# Designing an antibody against a cardiolipin synthase N-terminal domain-containing protein

The target, a cardiolipin synthase N-terminal domain-containing protein from the Terrabacteria group, had this sequence: MAKTRWSELSDREKTAVLTVGSVQISLLLTALADIYRRPAGEIRGNKWAWVAVSFVNFIGPISYFTFGRKR

The starting binder was an antibody Fv, made of heavy-chain and light-chain variable domains: VH: EVQLVESGGNLVQPGGSLRLSCEVSGFPFSLFFMSWVRQAPGQGLEWLSIITKKGFAFYAESVKDRFTISRPDSKNTLYLQMNSLRAEDTGTYFCARLNLKYQSAMDVWGQGTTVTVSS VL: DIQMTQSPSSLSASVGDRVTITCQASQDIGDYLNWYQQKPGKAPKLLIYGASNLHTGVSSKFSGSGSGTHFTLTISSLQPEDIATYYCQQNGDLDISFGGGTKVEIK

Predicted structure:
């Protein structure tokens, strides 16, 4: 159960929120970097669509790495 | 009615700076990618930049160190900050909406604002 | 970078003629090619997206075809209101590029 205010969270709860947020941001940035660097021919579908998808929580980047690359 | 209205085009000296605005109405601005495209007098179209719904920006190589695209959350306005302007930056600047529904085509365009870079 | 070569650079045809404009990509871009019409002094207008899909409100006299590296825009019966410059544009990669344009005039 998430609390509604930052100040009401325990140190463990604060650490968990920051850790989860950091992982999510890292996945986003890694996906965007991979979309940017990877040749278009190695991408399934359109790069701009995958850029849009990458902003959907954890699901977006994971979907890109699972389904968005040809290999 | 969907509308994009550019403004801020002006005469500037080489090395100068200018900020263009694109005021957006008639659609939920926060749901679309936006773009700037320019056209030198008598020339073709040149893509400059795209900005995502969340503010991540992509730039053409020719402008990436000099131009900055932005879309502040509290406004229905797209901006293009242009620094270190050169004569070859002279032209008409259009803002455009990208629509992922139409395979990321630029489905709505403004009428453009004219920038002249001259001594 | 994906180079888009558009031909011809200009053409002149009679009212009622069938007009074909071609666009060549330097790499395979699938069907991620769009066509725009720009009338003198006006902003571009989307005609065709995804190589062959007619955009909403665009006359069915316009049609697009092709995939990969070779694409065509066809105007089935040229009319005075079709005097414009036509541009192809690839969006298969994050580095978007336009063709050089085809200026269409009436004889």

Numbering runs sequentially along each chain. All structures and binding outcomes here were computed, and none was measured in an assay.

The site was mostly helical, with a loop at target Gly45 and Asn46. Target Trp48 lay against heavy-chain Phe33, Ile50 and Phe58 and light-chain Leu94 and Ile96, while the antibody's CDR-H2 loop covered target Phe55. On the polar side, both chains hydrogen-bonded to target Asn46, and light-chain Asp93 formed a salt bridge with target Lys47.

Each mutant was built on, and compared with, the best design so far, called the working design.

## Heavy-chain Thr52Leu, Phe58Val and Ser104Trp with light-chain Leu94Val

The predicted verdict on these four substitutions was greatly reduced binding, and they were dropped. The mutant could not be placed reliably on the target. Heavy-chain Thr52 had touched target Phe55, and heavy-chain Ser104 had hydrogen-bonded to target Asn46. Both valines shortened side chains that had rested on target Trp48, which may have loosened the packing, but no single change could be blamed.

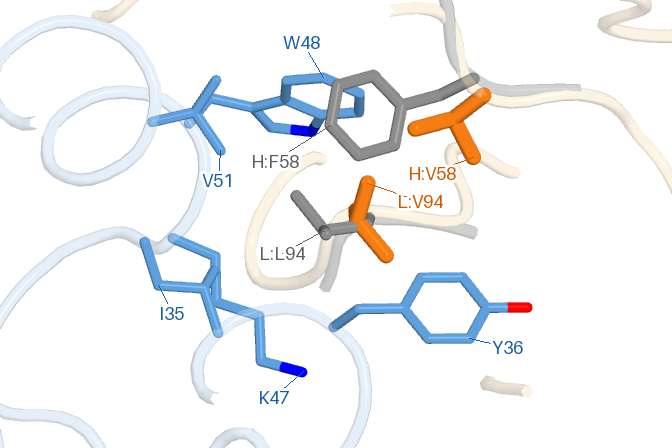
Light-chain Leu94Val and heavy-chain Phe58Val are overlaid on the earlier pose, with old side chains gray, new ones orange, and target residues including Tyr36, Trp48 and Val51 blue. In every panel, a dashed line is a polar contact in that particular model; the discussion ignores those that don't recur across predictions.

## Heavy-chain Ser104Arg

The binder with heavy-chain Ser104Arg was a far weaker predicted hit than the working design and was set aside. Serine at this CDR-H3 position had hydrogen-bonded to target Asn46, whereas arginine yielded no dependable pose. A long, charged side chain was perhaps hard to accommodate at the interface.

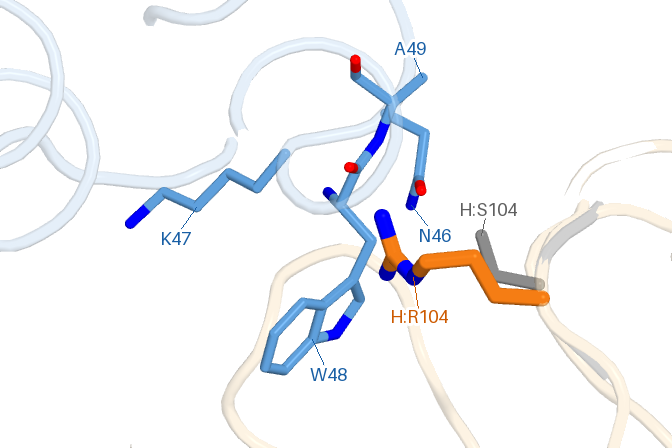
Heavy-chain Ser104Arg is overlaid on the earlier pose beside target Asn46, Lys47, Trp48 and Ala49.

## Heavy-chain Ser104Phe

Heavy-chain Ser104Phe was predicted to make a better binder, and this mutant became the working design. It exchanged the hydrogen bond to target Asn46 for packing against target Trp48 and Ala49. An uncharged ring plausibly suited that nonpolar patch better than either serine's hydroxyl or arginine's charge.

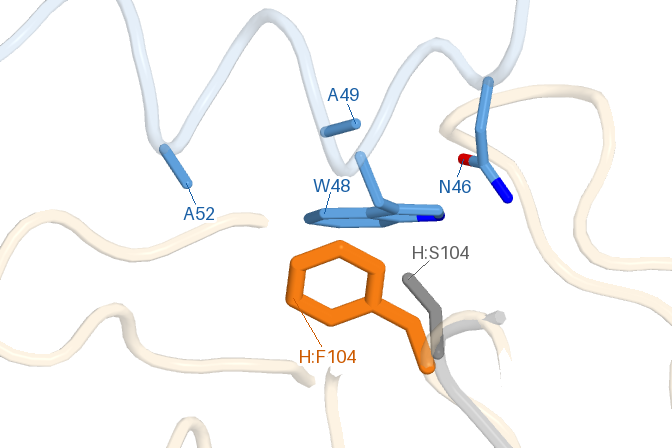
Heavy-chain Ser104Phe is shown with target Asn46, Trp48, Ala49 and Ala52.

## Heavy-chain Phe33Leu

For the heavy-chain Phe33Leu mutant, the modelled interface bound worse, so phenylalanine stayed. From CDR-H1, its ring had spanned target Trp48, Val51 and Ala52, while leucine reached only the tryptophan. Hydrophobicity alone was apparently insufficient, and the ring's breadth may have been needed to cover the next turn of the helix.

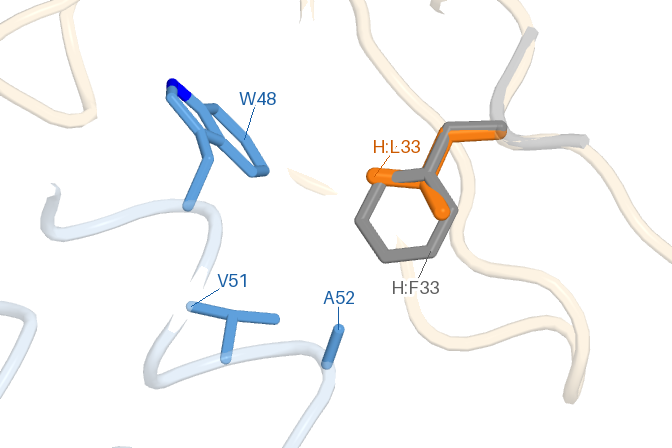
Heavy-chain Phe33Leu is shown with target Trp48, Val51 and Ala52.

## Heavy-chain Phe58Trp and Phe104Tyr with light-chain Asn91Gln and Ile96Met

Following these substitutions, the target was expected to be bound less well than by the working design, and none was kept. Heavy-chain Trp58 traded target Val51 for Tyr36. Heavy-chain Tyr104 and light-chain Met96 kept their predecessors' partners, and light-chain Gln91 only grazed target Asn46.

Elsewhere, heavy-chain Gln103 gained a backbone hydrogen bond to target Asn46, but light-chain Tyr32 and Asp93 lost their hydrogen bonds to target Asn46 and Trp48, respectively. Together, these conservative changes may have unsettled the light chain's polar contacts.

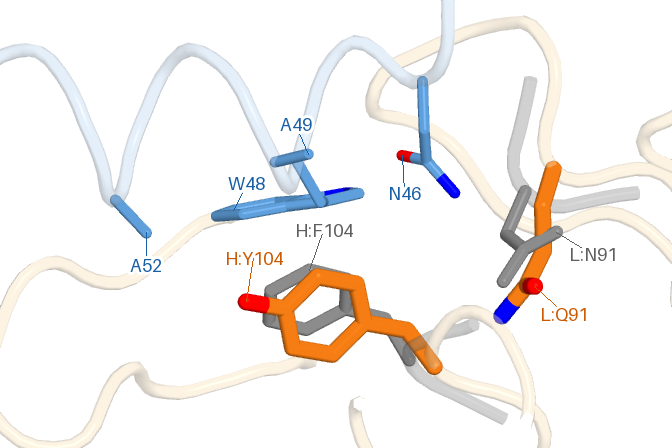
Heavy-chain Phe104Tyr and light-chain Asn91Gln are shown with target Asn46, Trp48, Ala49 and Ala52.

## Heavy-chain Phe33Asn and Phe104Tyr with light-chain Leu94Met and Ile96Met

This combination sharply reduced predicted affinity and was discarded. All four original side chains had touched target Trp48, and their replacements gave no trustworthy pose. Given the earlier leucine result, a small, polar asparagine at heavy-chain position 33 was a reasonable suspect, although its effect was not isolated.

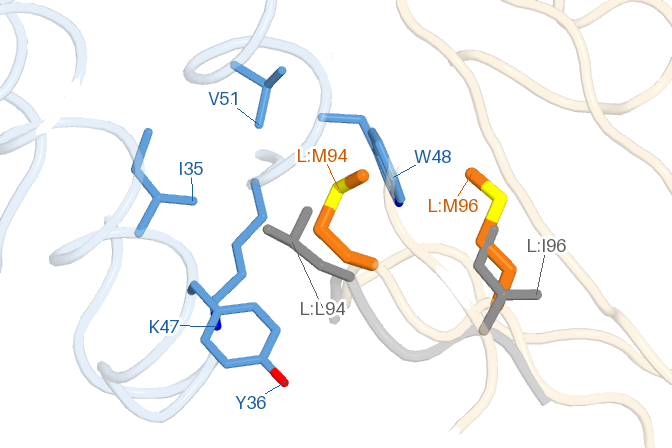
Light-chain Leu94Met and Ile96Met are overlaid on the earlier pose near target Ile35, Tyr36, Lys47, Trp48 and Val51.

## Heavy-chain Lys53Asn with light-chain Gly92Ala

The computed verdict on this pair was improved binding, and both entered the working design. Heavy-chain position 53 in CDR-H2 made no consistent target contact before or after. Light-chain position 92 in CDR-L3 merely brushed target Ala40 and Lys47 in either form. The contacts did not explain the gain, though alanine is less flexible than glycine and might have steadied the loop.

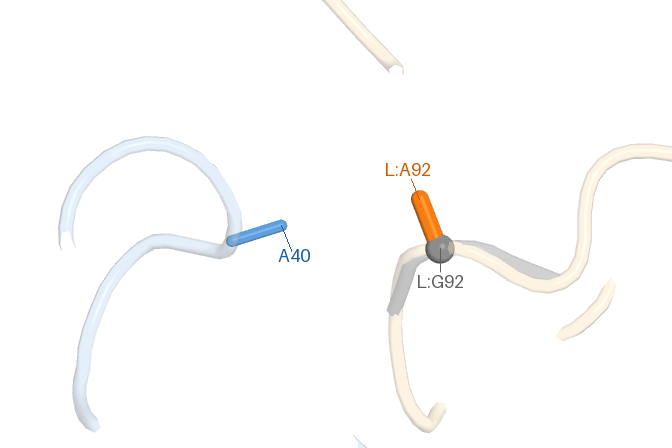
Light-chain Gly92Ala is shown beside target Ala40.

## Heavy-chain Ser30His, Phe56Ile and Phe104Ala with light-chain Tyr32Asn

The binder with these substitutions was a stronger predicted hit than the working design, and all four were carried forward. In CDR-L1, light-chain Tyr32 had lain against target Gly45 and Asn46, hydrogen-bonding to the latter's backbone. Asparagine instead bonded to the target's Gly45 backbone and to Asn46. Its compact amide, able to donate and accept hydrogen bonds, may have matched this loop well.

Heavy-chain Ile56 kept target Phe55 but lost target Leu32, heavy-chain Ala104 kept target Trp48 but lost Ala49, and heavy-chain position 30 still made no lasting contact. Heavy-chain Phe58 and light-chain Leu94 also shed some packing. Better polar contacts perhaps outweighed these losses, but the credit belonged to the set.

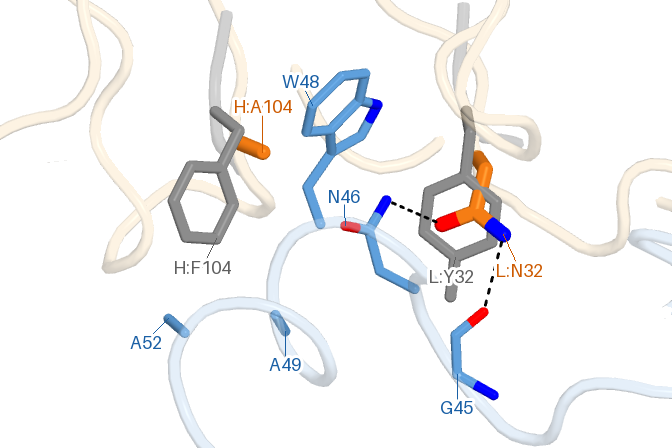
Light-chain Tyr32Asn and heavy-chain Phe104Ala are shown with target Gly45, Asn46, Trp48, Ala49 and Ala52.

## Heavy-chain Ile50Phe

Heavy-chain Ile50Phe was predicted to make a much worse binder and was not kept. This CDR-H2 position still touched target Trp48, but the surrounding contacts shifted. Heavy-chain Leu98 gained contact with the tryptophan while heavy-chain Phe58 lost it, and light-chain Asn91 switched its backbone hydrogen bond from target Asn46 to Trp48. The bulkier ring probably crowded a pocket that isoleucine already filled.

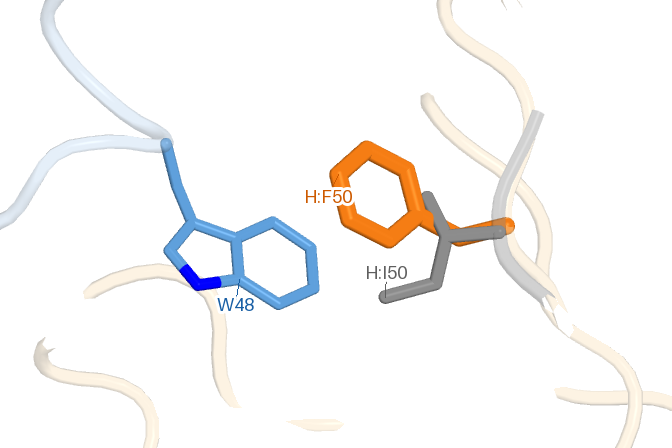
Heavy-chain Ile50Phe is shown beside target Trp48.

## Heavy-chain Asn53Lys and Ile56Phe with light-chain Asn32Tyr and Ala92Gly

With these four starting residues restored, the modelled interface bound far worse, and the working design stood. Heavy-chain Phe56 regained target Leu32, and packing returned elsewhere on target Ile35, Val51 and Phe55. Heavy-chain position 53 and light-chain position 92 still had little or no contact.

However, light-chain Tyr32 lacked the hydrogen bond to target Gly45, and light-chain Asp93 lost its backbone bond to target Trp48. The extra hydrophobic contact apparently could not compensate.

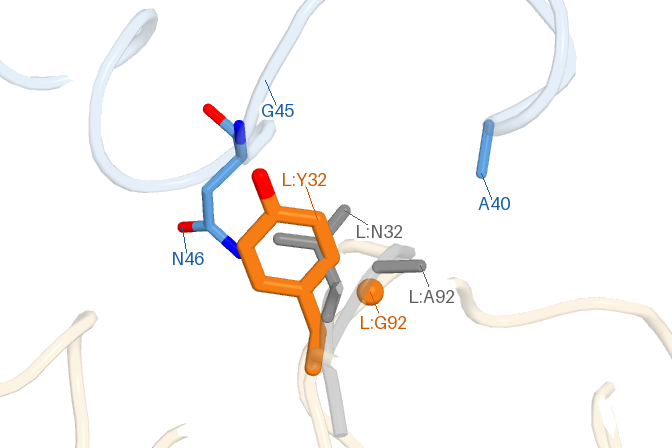
Light-chain Asn32Tyr and Ala92Gly are shown with target Ala40, Gly45 and Asn46.

## Light-chain Asn32Tyr and Ala92Gly

Following just the light-chain reversions, the target was expected to be bound far worse than by the working design, so Asn32 and Ala92 stayed. The same hydrogen bonds to target Gly45 and Trp48 disappeared, while packing on target Ile35 and Val51 returned. The light-chain pair therefore mattered even without the heavy-chain reversions, although the share owed to each position remained unknown.

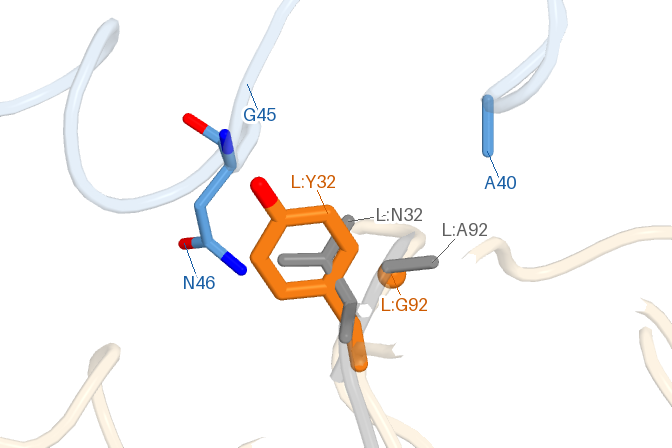
Target Ala40, Gly45 and Asn46 are drawn alongside light-chain Asn32Tyr and Ala92Gly.

## Heavy-chain Lys54Gln, Ile56Arg and Gln103His with light-chain Ile96Phe

These substitutions greatly reduced computed affinity and were dropped. Heavy-chain Arg56 gave up isoleucine's packing on target Phe55 and only skimmed target Leu32. Heavy-chain His103 scarcely reached target Asn46, where glutamine had rested. Heavy-chain Gln54 and light-chain Phe96 still met target Phe55 and Trp48, respectively. Charge beside a hydrophobic patch, lost loop contact or extra bulk near the tryptophan could each have contributed.

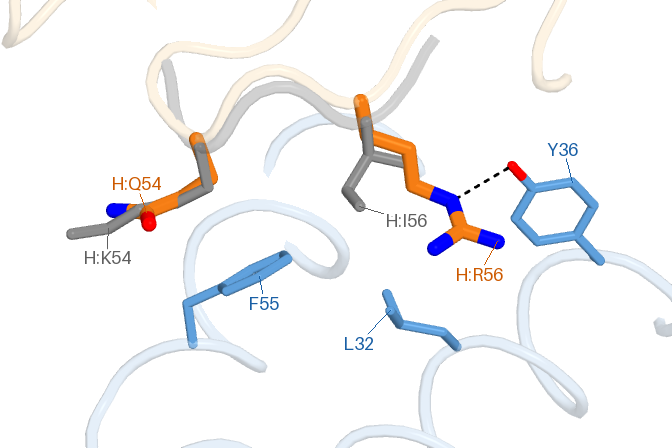
Heavy-chain Ile56Arg and Lys54Gln are shown with target Leu32, Tyr36 and Phe55.

## Heavy-chain Ile50Asp and Ala104Arg

The predicted verdict on this pair was a large loss of binding, and neither was retained. Both original residues had touched target Trp48, and the mutant had no well-defined pose. Burying charges against that ring would mean stripping away their water, a likely cost that also fitted the earlier arginine result at heavy-chain position 104.

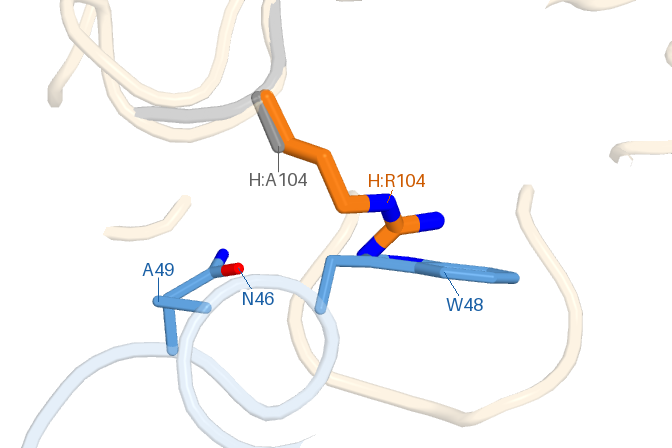
Heavy-chain Ala104Arg is overlaid on the earlier pose near target Asn46, Trp48 and Ala49.

## Light-chain Leu94Lys

The binder with light-chain Leu94Lys was a far weaker predicted hit than the working design, so leucine remained. From CDR-L3, it had nestled against target Tyr36, Lys47 and Trp48, whereas the mutant could not be positioned with confidence. Lysine probably brought an unwelcome positive charge among aromatic rings and beside the target's own lysine.

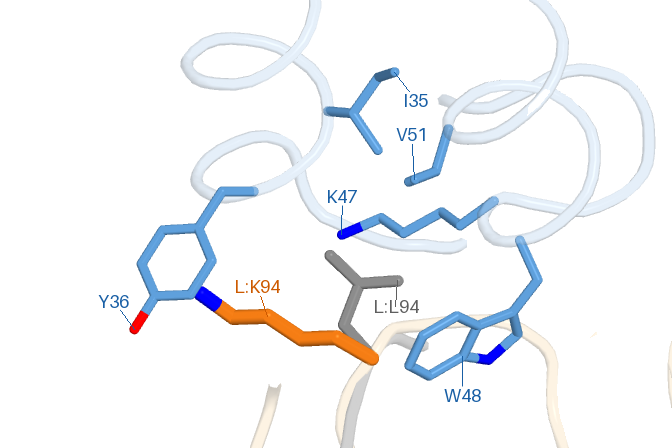
Light-chain Leu94Lys is overlaid on the earlier pose near target Ile35, Tyr36, Lys47, Trp48 and Val51.

## Heavy-chain Phe33Met, Lys54Phe and Leu100Met with light-chain Asn32Thr

This mutant was predicted to be a much worse binder and was set aside. Heavy-chain Phe54 kept contact with target Phe55, and heavy-chain Met100 settled against target Ala52. However, heavy-chain Met33 and Ala104 no longer reached target Trp48. Light-chain Thr32 touched target Gly45 and Asn46 without asparagine's hydrogen bonds, and light-chain Asn91 lost its bond to target Asn46.

New contacts elsewhere, including heavy-chain Trp47 against target Trp48, seemingly did not offset these losses.

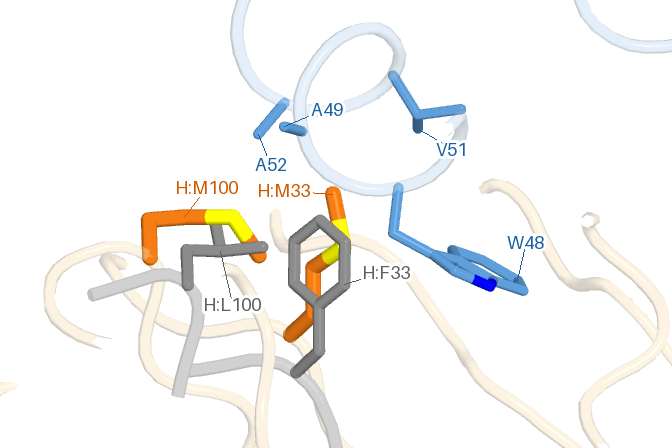
Heavy-chain Phe33Met and Leu100Met are shown with target Trp48, Ala49, Val51 and Ala52.

## The final design

The best design overall carried heavy-chain Ser30His, Lys53Asn, Phe56Ile and Ser104Ala with light-chain Tyr32Asn and Gly92Ala. It was predicted to bind far better than the starting antibody, and its interface was modelled with confidence.

Its sequence was: VH: EVQLVESGGNLVQPGGSLRLSCEVSGFPFHLFFMSWVRQAPGQGLEWLSIITNKGIAFYAESVKDRFTISRPDSKNTLYLQMNSLRAEDTGTYFCARLNLKYQAAMDVWGQGTTVTVSS VL: DIQMTQSPSSLSASVGDRVTITCQASQDIGDNLNWYQQKPGKAPKLLIYGASNLHTGVSSKFSGSGSGTHFTLTISSLQPEDIATYYCQQNADLDISFGGGTKVEIK

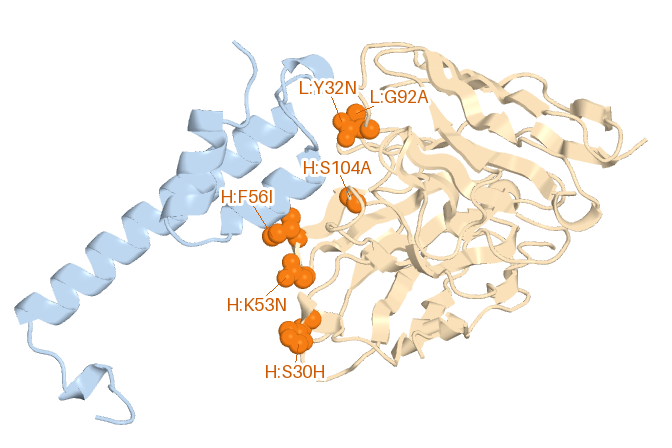
The final complex is shown with the target pale blue, the binder pale orange, and side chains that differ from the start as orange spheres.

## What this target wants from a binder

The predictions favored a fitted, nonpolar pocket around target Trp48, built from aromatic heavy-chain Phe33 and Phe58, aliphatic heavy-chain Ile50, and light-chain Leu94 and Ile96. Heavy-chain position 104 accommodated phenylalanine or, alongside other changes, alanine. Heavy-chain Lys54 and Ile56 covered target Phe55.

Along the target's Gly45 to Lys47 stretch, they favored polar light-chain partners: the amide of Asn32, accompanied by Ala92, a backbone hydrogen bond involving Asn91, and the salt bridge from Asp93.

The predictions argued against charge near target Trp48, most clearly arginine at heavy-chain position 104 and lysine at light-chain position 94. They also disfavored swapping the ring of heavy-chain Phe33 for leucine, enlarging heavy-chain Ile50 to phenylalanine, and gaining hydrophobic contact at the expense of the light chain's hydrogen bonds.